ParA is a bacterial chromosome-partitioning protein, here from Pseudomonadota. The site examined combines helices, strands and loops, with small nonpolar side chains lying among charged ones. The binder is a nanobody. All structures and outcomes described are computed predictions, and none comes from an assay.

Target sequence: MRTVAIAINKGGVGKTTLTKHLGTAATAAGLNVIILDMDSQQNATSWGKRRSQQRDEPLPVVRFVTENDLAEELERARAAGCDVALIDTPPGRSAEAPAAVEAADFVLIPFWLESDAFDGLGKTAGLARRLGTPAVGVLNFATPNSRSHEDAARSVLDALNVSMSPVVLHRYEAYRLANPKGLTVQEMEPDSRAAAEIAALWEWLSAEVQLCTDAQVQEGAA

Starting nanobody: QVQLVESGGGMVQPGGSLRLSCAASGFTFSKYAMSWVRRAPGKGPEWVSTINRNGDSTYYADSVKGRFTISRDNAKNTLYLQMNSLKPEDTALYYCARGFLYPDYIDESGYWGQGTQVTVSS

Here is the predicted structure of the unmutated complex.
């Protein structure tokens, strides 16, 4: 089992959106997936419930978990045959983000240039470095055709000595429209640029964490 | 339509054996992990066992380890649970489910079967 934390000490950077979309992509690749929602707002948990009850789709599994229960829940998931656990962390100064980074094999740090996310990015990357956990920044909410935003993001990550994801996520309305439906952009608009970006990010992440994906099995996946 | 039909339940004495079957249709069976879950009288659902999609990895709850064996036949779209050394506490309604599921994540959607009753009594 591989554990990936989606973490930053800042709100509004798309942590929950990224978690849901990567969890769905991993499930479509034929992996056993759990999403561990550590946010008291339970946005990922609410999405999972809409998905199960309104869409008749039980996968990926989404569970709310506290900091105190995280280690036990990860062990239960491993013992039950989970391949990948994705941890969605709350914003701000909470015990949940350090606990998630400590439990993780890999950290994704979503960020954008239109906020004070650079301080939260530095804190999260510093924590991962102190714990010896690999961490990679993911630029989110990029404006299409804005190379200056990508270059600025790369310069910030270089100054922090943090690697940047080769995939940049752009701003698309499809993300907002999919959420209340219990869907992802890959399910709602499978041929869209948003779906292609998520697919590329998943393929890169699966290689980074050494997940054995059944890419050849994808021909029979939903 | 996704359909899962459990069979092979019944009454058995303590120490006896049963083999449960789950016939799957309406989806590509070989693309999914499969699970067994049980509901004992007056208790919530309990995860029993999971098998990966190609059948080469199996997982069991501590309460059934060494007594139960999960298997699948992807050519027949069928999941199995071999239950040996049965105990009165194994008395439950047994369900098969598509995917990786915990007891706390069992929803009442159409992706699990109607169940088959197992009763272990003297």
């Amino acid at each position: 089992m591989r554990t990936v934390a989606i973490a930053i000490n800042k709100g509004g950077v798309g942590k929950t959106t990224l978690t849901k979309h990567l969890g769905t992509a991993a499930t479509a690749a034929g992996l056993n997936v759990i999403i561990l929602d550590m946010d008291s707002q339970q946005n990922a948990t609410s999405w999972g419930k809409r998905r199960s009850q309104q869409r008749d789709e039980p996968l990926p599994v989404v569970r709310f978990v506290t900091e105190n229960d995280l280690a036990e829940e990860l062990e239960r998931a491993r013992a039950a045959g989970c391949d990948v656990a994705l941890i969605d962390t709350p914003p701000g100064r909470s015990a949940e983000a350090p606990a998630a980074v400590e439990a993780a094999d890999f950290v994704l740090i979503p960020f954008w240039l239109e906020s004070d996310a650079f301080d939260g990015l530095g804190k999260t990357a510093g924590l991962a470095r102190r714990l010896g956990t690999p961490a990679v920044g993911v630029l989110n909410f990029a404006t299409p055709n804005s190379r200056s935003h990508e270059d600025a993001a790369r310069s910030v990550l270089d100054a922090l000595n943090v690697s940047m994801s080769p995939v940049v996520l752009h701003r698309y309305e499809a993300y907002r429209l999919a959420n209340p439906k219990g869907l992802t952009v890959q399910e709602m608009e499978p041929d869209s640029r948003a779906a292609a970006e998520i697919a590329a990010l998943w393929e890169w992440l699966s290689a980074e964490v050494q997940l054995c994906t059944d890419a050849q099995v994808q021909e029979g996946a939903a | 339509q996704v359909q899962l039909v459990e069979s092979g339940g019944g009454m058995v004495q303590p120490g006896g054996s049963l083999r449960l079957s789950c016939a799957a249709s309406g989806f590509t069976f070989s693309k999914y992990a499969m699970s067994w879950v049980r509901r004992a009288p007056g208790k919530g659902p309990e995860w029993v066992s999971t098998i990966n999609r190609n059948g080469d990895s199996t997982y069991y709850a501590d309460s059934v380890k060494g007594r139960f064996t999960i298997s699948r036949d992807n050519a027949k779209n069928t999941l199995y649970l071999q239950m040996n050394s049965l105990k009165p506490e194994d008395t439950a309604l047994y369900y098969c489910a598509r995917g990786f599921l915990y007891p706390d994540y069992i929803d009442e959607s159409g992706y699990w079967g109607q169940g088959t009753q197992v009763t272990v009594s003297s």

Numbering runs sequentially along each chain and follows no antibody scheme. At the start, the nanobody's CDR1 touches target Leu59, CDR2 reaches Gly30, Ala80 and Asp214, and CDR3 supplies most of the contacts. Each mutant is made from and compared with the parent, the best design so far.

Asp104→Tyr, in CDR3, is predicted to be harmless but no help. The aspartate forms a salt bridge with target Arg76. Tyrosine instead packs against and hydrogen-bonds to Arg76 and Arg63, the latter bond involving backbone, while binder Tyr102 gains a bond to the backbone of target Glu73. These contacts apparently just offset the lost charge pair, and the parent stays.

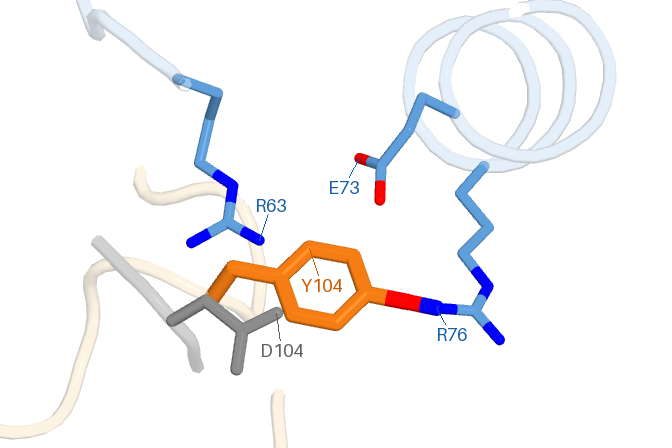
Asp104→Tyr, with the old side chain gray, the new one orange, and target Arg63, Glu73 and Arg76 blue. Here and below, any dashes link polar atoms that lie close in one sampled model; the text counts only contacts that most of the models share.

Phe100→Val with Asp107→Ser, both in CDR3, ranks worse. In the parent, Phe100 rests on target Asn32, Ala77, Ala80, Gly81 and Cys82, and Asp107 hydrogen-bonds to target Ser52. The mutant cannot be placed reliably. Valine may be too small for the patch, but either mutation could be responsible.

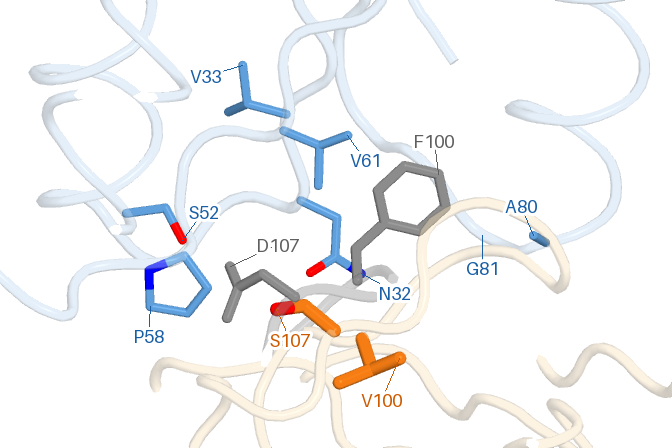
Phe100→Val and Asp107→Ser, with target Asn32, Ser52 and Ala80.

Ser57→Arg in CDR2 with Phe100→Gly scores far below the parent. Ser57 has no lasting contact to lose, whereas glycine removes the whole ring at position 100. No dependable binding mode emerges. Lost packing is the likely cause, though the bulky arginine may contribute.

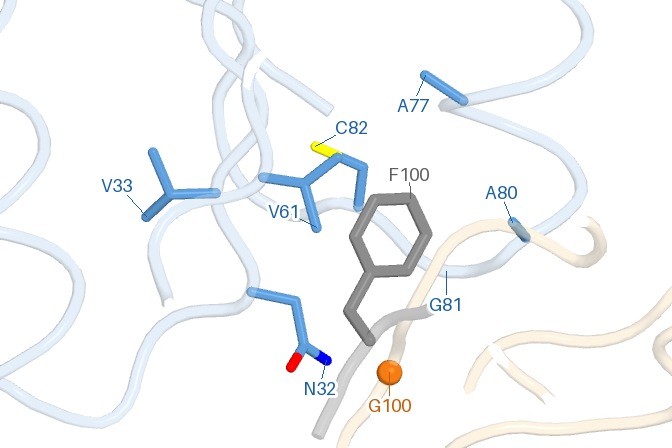
Phe100→Gly, with target Asn32, Ala77, Ala80 and Cys82.

Tyr59→His, in CDR2, is expected to reduce affinity. Tyrosine lies against target Ala80 and Gly81, small residues that let a flat ring approach the backbone. With histidine the placement becomes uncertain, suggesting that a smaller, more polar ring covers this surface less well.

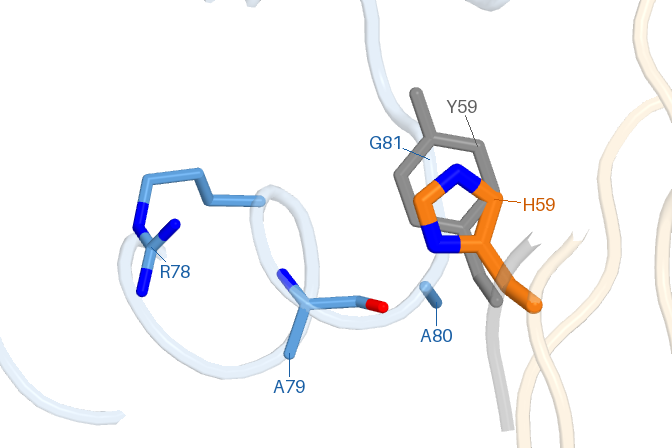
Tyr59→His beside target Ala79, Ala80 and Gly81.

Tyr102→Pro, in CDR3, is predicted to be helpful. The tyrosine touches target Ile34 and Arg76, while proline sits against Val61. Proline restricts the backbone, so it may hold the loop in a suitable shape or leave its neighbors more room. This mutant becomes the parent.

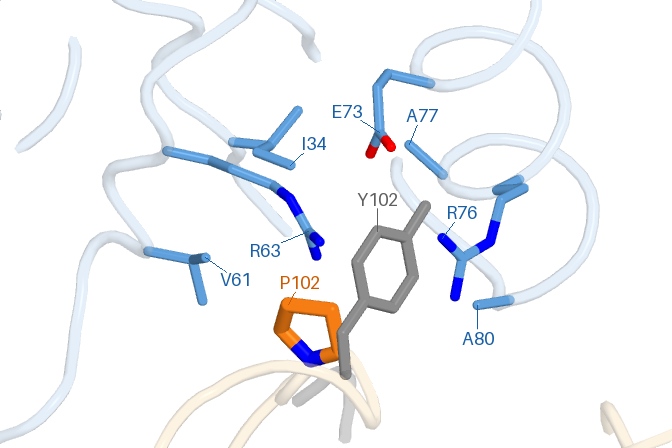
Tyr102→Pro among target Ile34, Val61 and Arg76.

With Phe100→Ile, computed binding goes down sharply. In the new parent, the ring contacts target Asn32, Ile34, Ala77, Ala80 and Cys82; the mutant has no convincing fit. Isoleucine is also hydrophobic, so the problem is probably its shorter, branched shape.

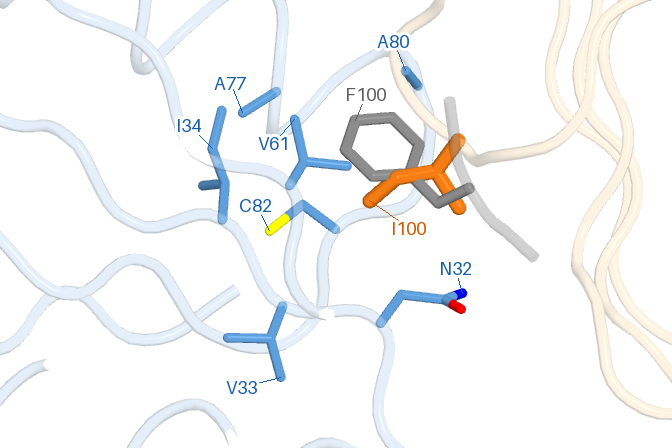
Phe100→Ile, with target Asn32, Ile34, Ala77 and Cys82.

Phe100→Pro with Ser109→Pro, also in CDR3, ranks worse. Pro100 keeps target Asn32, Ala80 and Cys82 but misses Ile34 and Ala77, and position 109 has no stable contact before or after. The nanobody shifts, bringing its Val2, Arg98 and Leu101 against target Asp56, Leu59 and Ala77, respectively. Those gains seem not to repay the missing ring or the added backbone constraints.

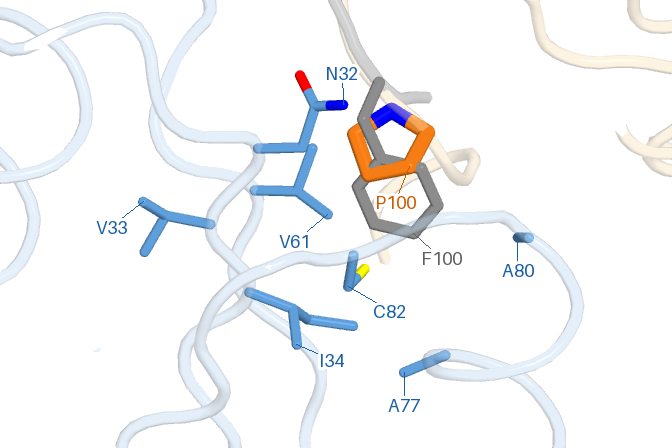
Phe100→Pro, with target Asn32, Ala80 and Cys82.

Tyr105→Trp, in CDR3, is predicted to be harmful. Tyrosine lies along target Val61, Val62 and Arg63 and hydrogen-bonds to the Val62 backbone. Tryptophan reaches Ile34 but gives up Val62 and its bond, and binder Asp104 stops packing against target Arg63. Extra nonpolar surface seems a poor trade for a well-placed polar contact.

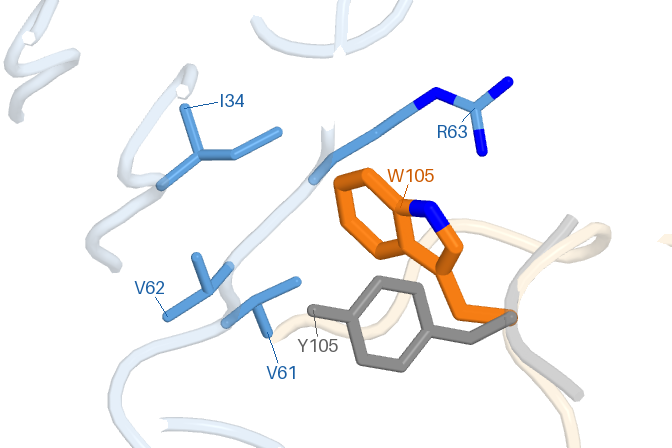
Tyr105→Trp beside target Ile34, Val61, Val62 and Arg63.

Phe100→Tyr with Tyr105→Gln scores below the parent. Tyr100 touches the same target residues as phenylalanine. Gln105 preserves the bond to the target Val62 backbone but loses the packing along that strand. This points toward position 105, although a cost from the new hydroxyl at 100 cannot be excluded.

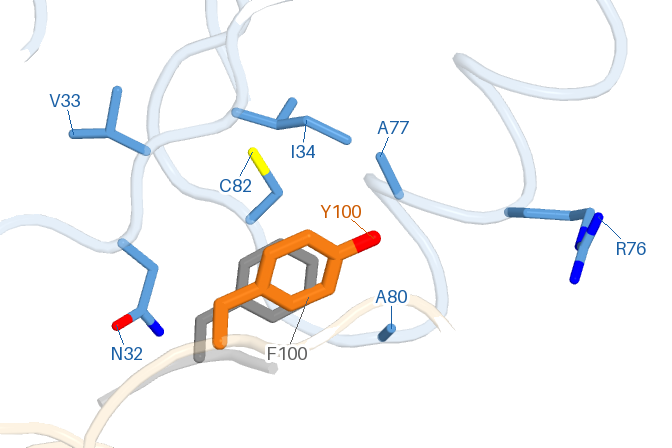
Phe100→Tyr, with target Asn32, Ile34, Ala77 and Ala80.

Ala33→Gln in CDR1 with Arg98→Asn in CDR3 is expected to reduce affinity greatly. Ala33 only grazes target Asn32, as Arg98 does target Glu57 and Leu59, yet the mutant finds no reliable position. Such light contacts do not explain the loss; crowding by glutamine or altered loop support are possibilities.

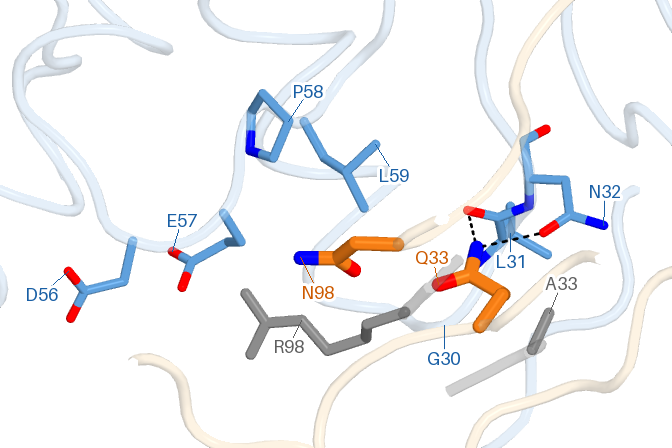
Ala33→Gln and Arg98→Asn, with target Asn32, Glu57 and Leu59.

Arg98→Tyr ranks worse. Tyrosine replaces the arginine's glancing contacts with packing against target Pro58 and Leu59, but binder Asp104 loses its packing against target Arg63. Arginine's positive charge may matter near the acidic Asp56 and Glu57 of the target, even without a steady salt bridge.

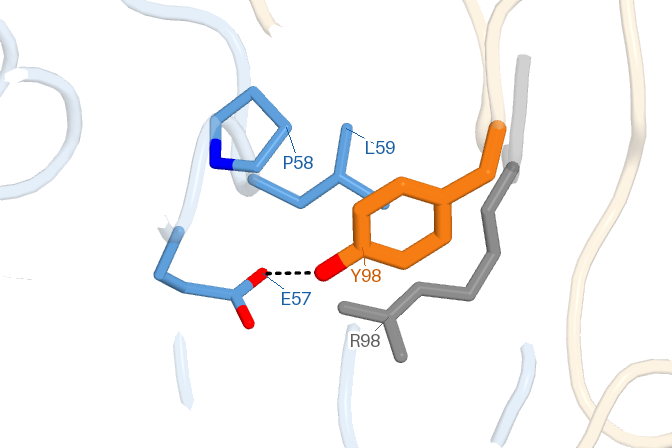
Arg98→Tyr beside target Glu57, Pro58 and Leu59.

Ser109→Gln leaves computed binding about level. The longer side chain brushes target Ser52 and Gln53, where serine has no regular partner. Meanwhile, binder Asp104 and Tyr105 lose packing against target Arg63 and Val62, respectively. This peripheral position seems to tolerate glutamine, but the mutation is not kept.

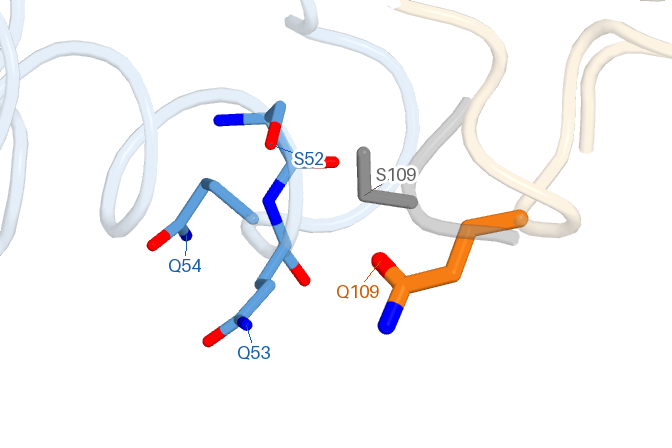
Ser109→Gln near target Ser52 and Gln53, with the parent overlaid on the mutant's pose.

Phe100→Leu is predicted to be very harmful. The ring's contacts with target Asn32, Ile34, Ala77, Ala80 and Cys82 give way to an uncertain placement. Leucine branches differently from isoleucine yet fares as badly, so these two single mutations argue that the patch prefers a broad, flat ring.

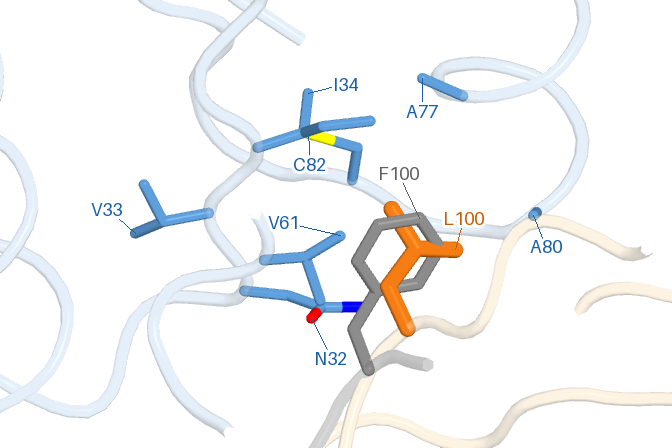
Phe100→Leu, with target Asn32, Ile34, Ala80 and Cys82.

Leu101→Gly with Ile106→Val, both in CDR3, is expected to enhance affinity. Position 101 swaps a faint contact with target Val61 for one with Ala80, and position 106 has no steady partner in either form. The nanobody shifts, however: Tyr32 packs against target Glu57, Arg53 bonds to the backbone of target Ala28, and Arg98 forms a salt bridge with target Asp56. Binder Phe100 and Tyr105 lose packing against Ala80 and Val62, respectively. Trimming the side chains may let the loop resettle, though neither mutation can be credited alone. Both pass into the new parent.

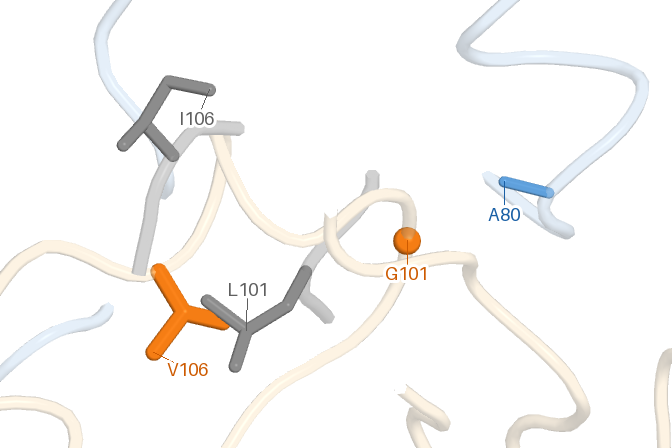
Leu101→Gly and Ile106→Val with target Ala80, the previous binder overlaid on the new pose.

Asp107→Asn with Glu108→Gln, both in CDR3, scores far above the parent. Position 107 loses its hydrogen bond to target Ser52. Position 108, previously without a stable contact, now packs against target Val61 and bonds to the Val62 backbone. Binder Lys31 gains target Pro58, and Pro102 gains target Ala80. Binder Tyr32 trades its earlier bond with target Glu57 for one to that residue's backbone and leaves Leu59, while Arg53 releases target Ala28.

The two amides remove negative charges with little change in size. That may ease repulsion from the target's acidic loop and make position 108 cheaper to bury against a valine, though the mutations' separate effects are unknown. Both are carried forward.

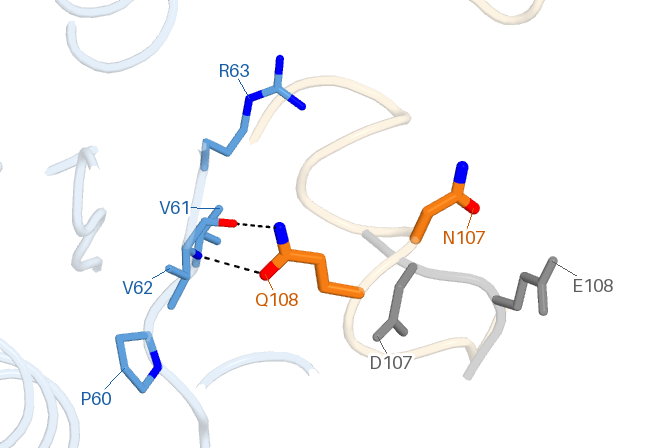
Asp107→Asn and Glu108→Gln with target Val61 and Val62, the previous binder overlaid on the new pose.

With Phe27→Arg, in CDR1, computed binding goes down. Phenylalanine only skims target Asp56, and arginine finds no lasting partner. Binder Lys31 loses target Pro58 and Tyr32 loses target Glu57, although Tyr32 and Arg98 pick up Leu59 and Pro58, respectively. Phe27 probably helps indirectly, by supporting the shape of CDR1. The parent stays.

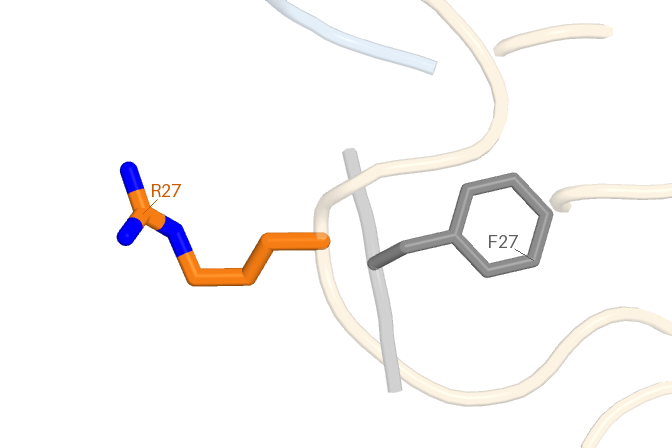
Phe27→Arg, with the parent overlaid on the mutant's pose and no target residue near enough to draw.

The best design overall carries Leu101→Gly, Tyr102→Pro, Ile106→Val, Asp107→Asn and Glu108→Gln, all in CDR3. It ranks far better than the starting nanobody, and its interface is predicted with confidence.

Final nanobody: QVQLVESGGGMVQPGGSLRLSCAASGFTFSKYAMSWVRRAPGKGPEWVSTINRNGDSTYYADSVKGRFTISRDNAKNTLYLQMNSLKPEDTALYYCARGFGPPDYVNQSGYWGQGTQVTVSS

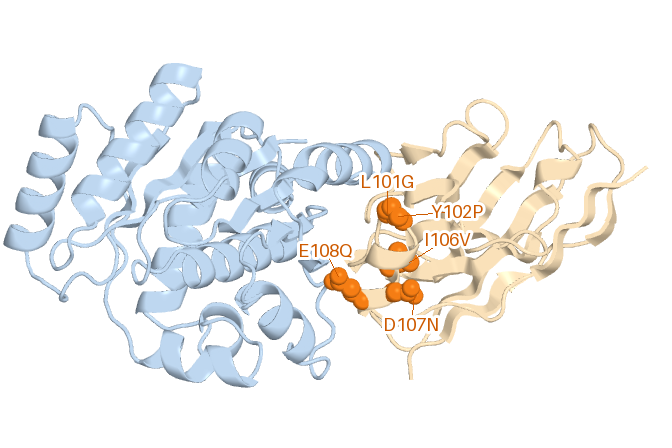
The final complex, with ParA pale blue, the nanobody pale orange and the mutated side chains as orange spheres.

Against this target, the predictions favor a binder built around three aromatic residues: Phe100 against target Asn32, Val33, Val61 and Cys82; Tyr59 over target Ala80 and Gly81; and Tyr105 between the target's Val61 strand and the helix bearing Glu73, to which it now hydrogen-bonds. Around them, framework Trp47 covers target Ala80, and Lys31 and Tyr32 hold the target loop from Asp56 to Pro58. Salt bridges join binder Arg53 to target Asp214 and binder Asp104 to target Arg63 and Arg76, although tyrosine serves about equally at 104 in the starting design.

Within CDR3, the predictions favor proline at 102, the smaller pair Gly101 and Val106, and the neutral pair Asn107 and Gln108, with the glutamine bonded to the target's Val62 backbone. They disfavor aliphatic side chains at 100, histidine at 59 and tryptophan at 105. They also argue for caution in replacing Phe27 or Arg98, which appear to matter despite little direct contact.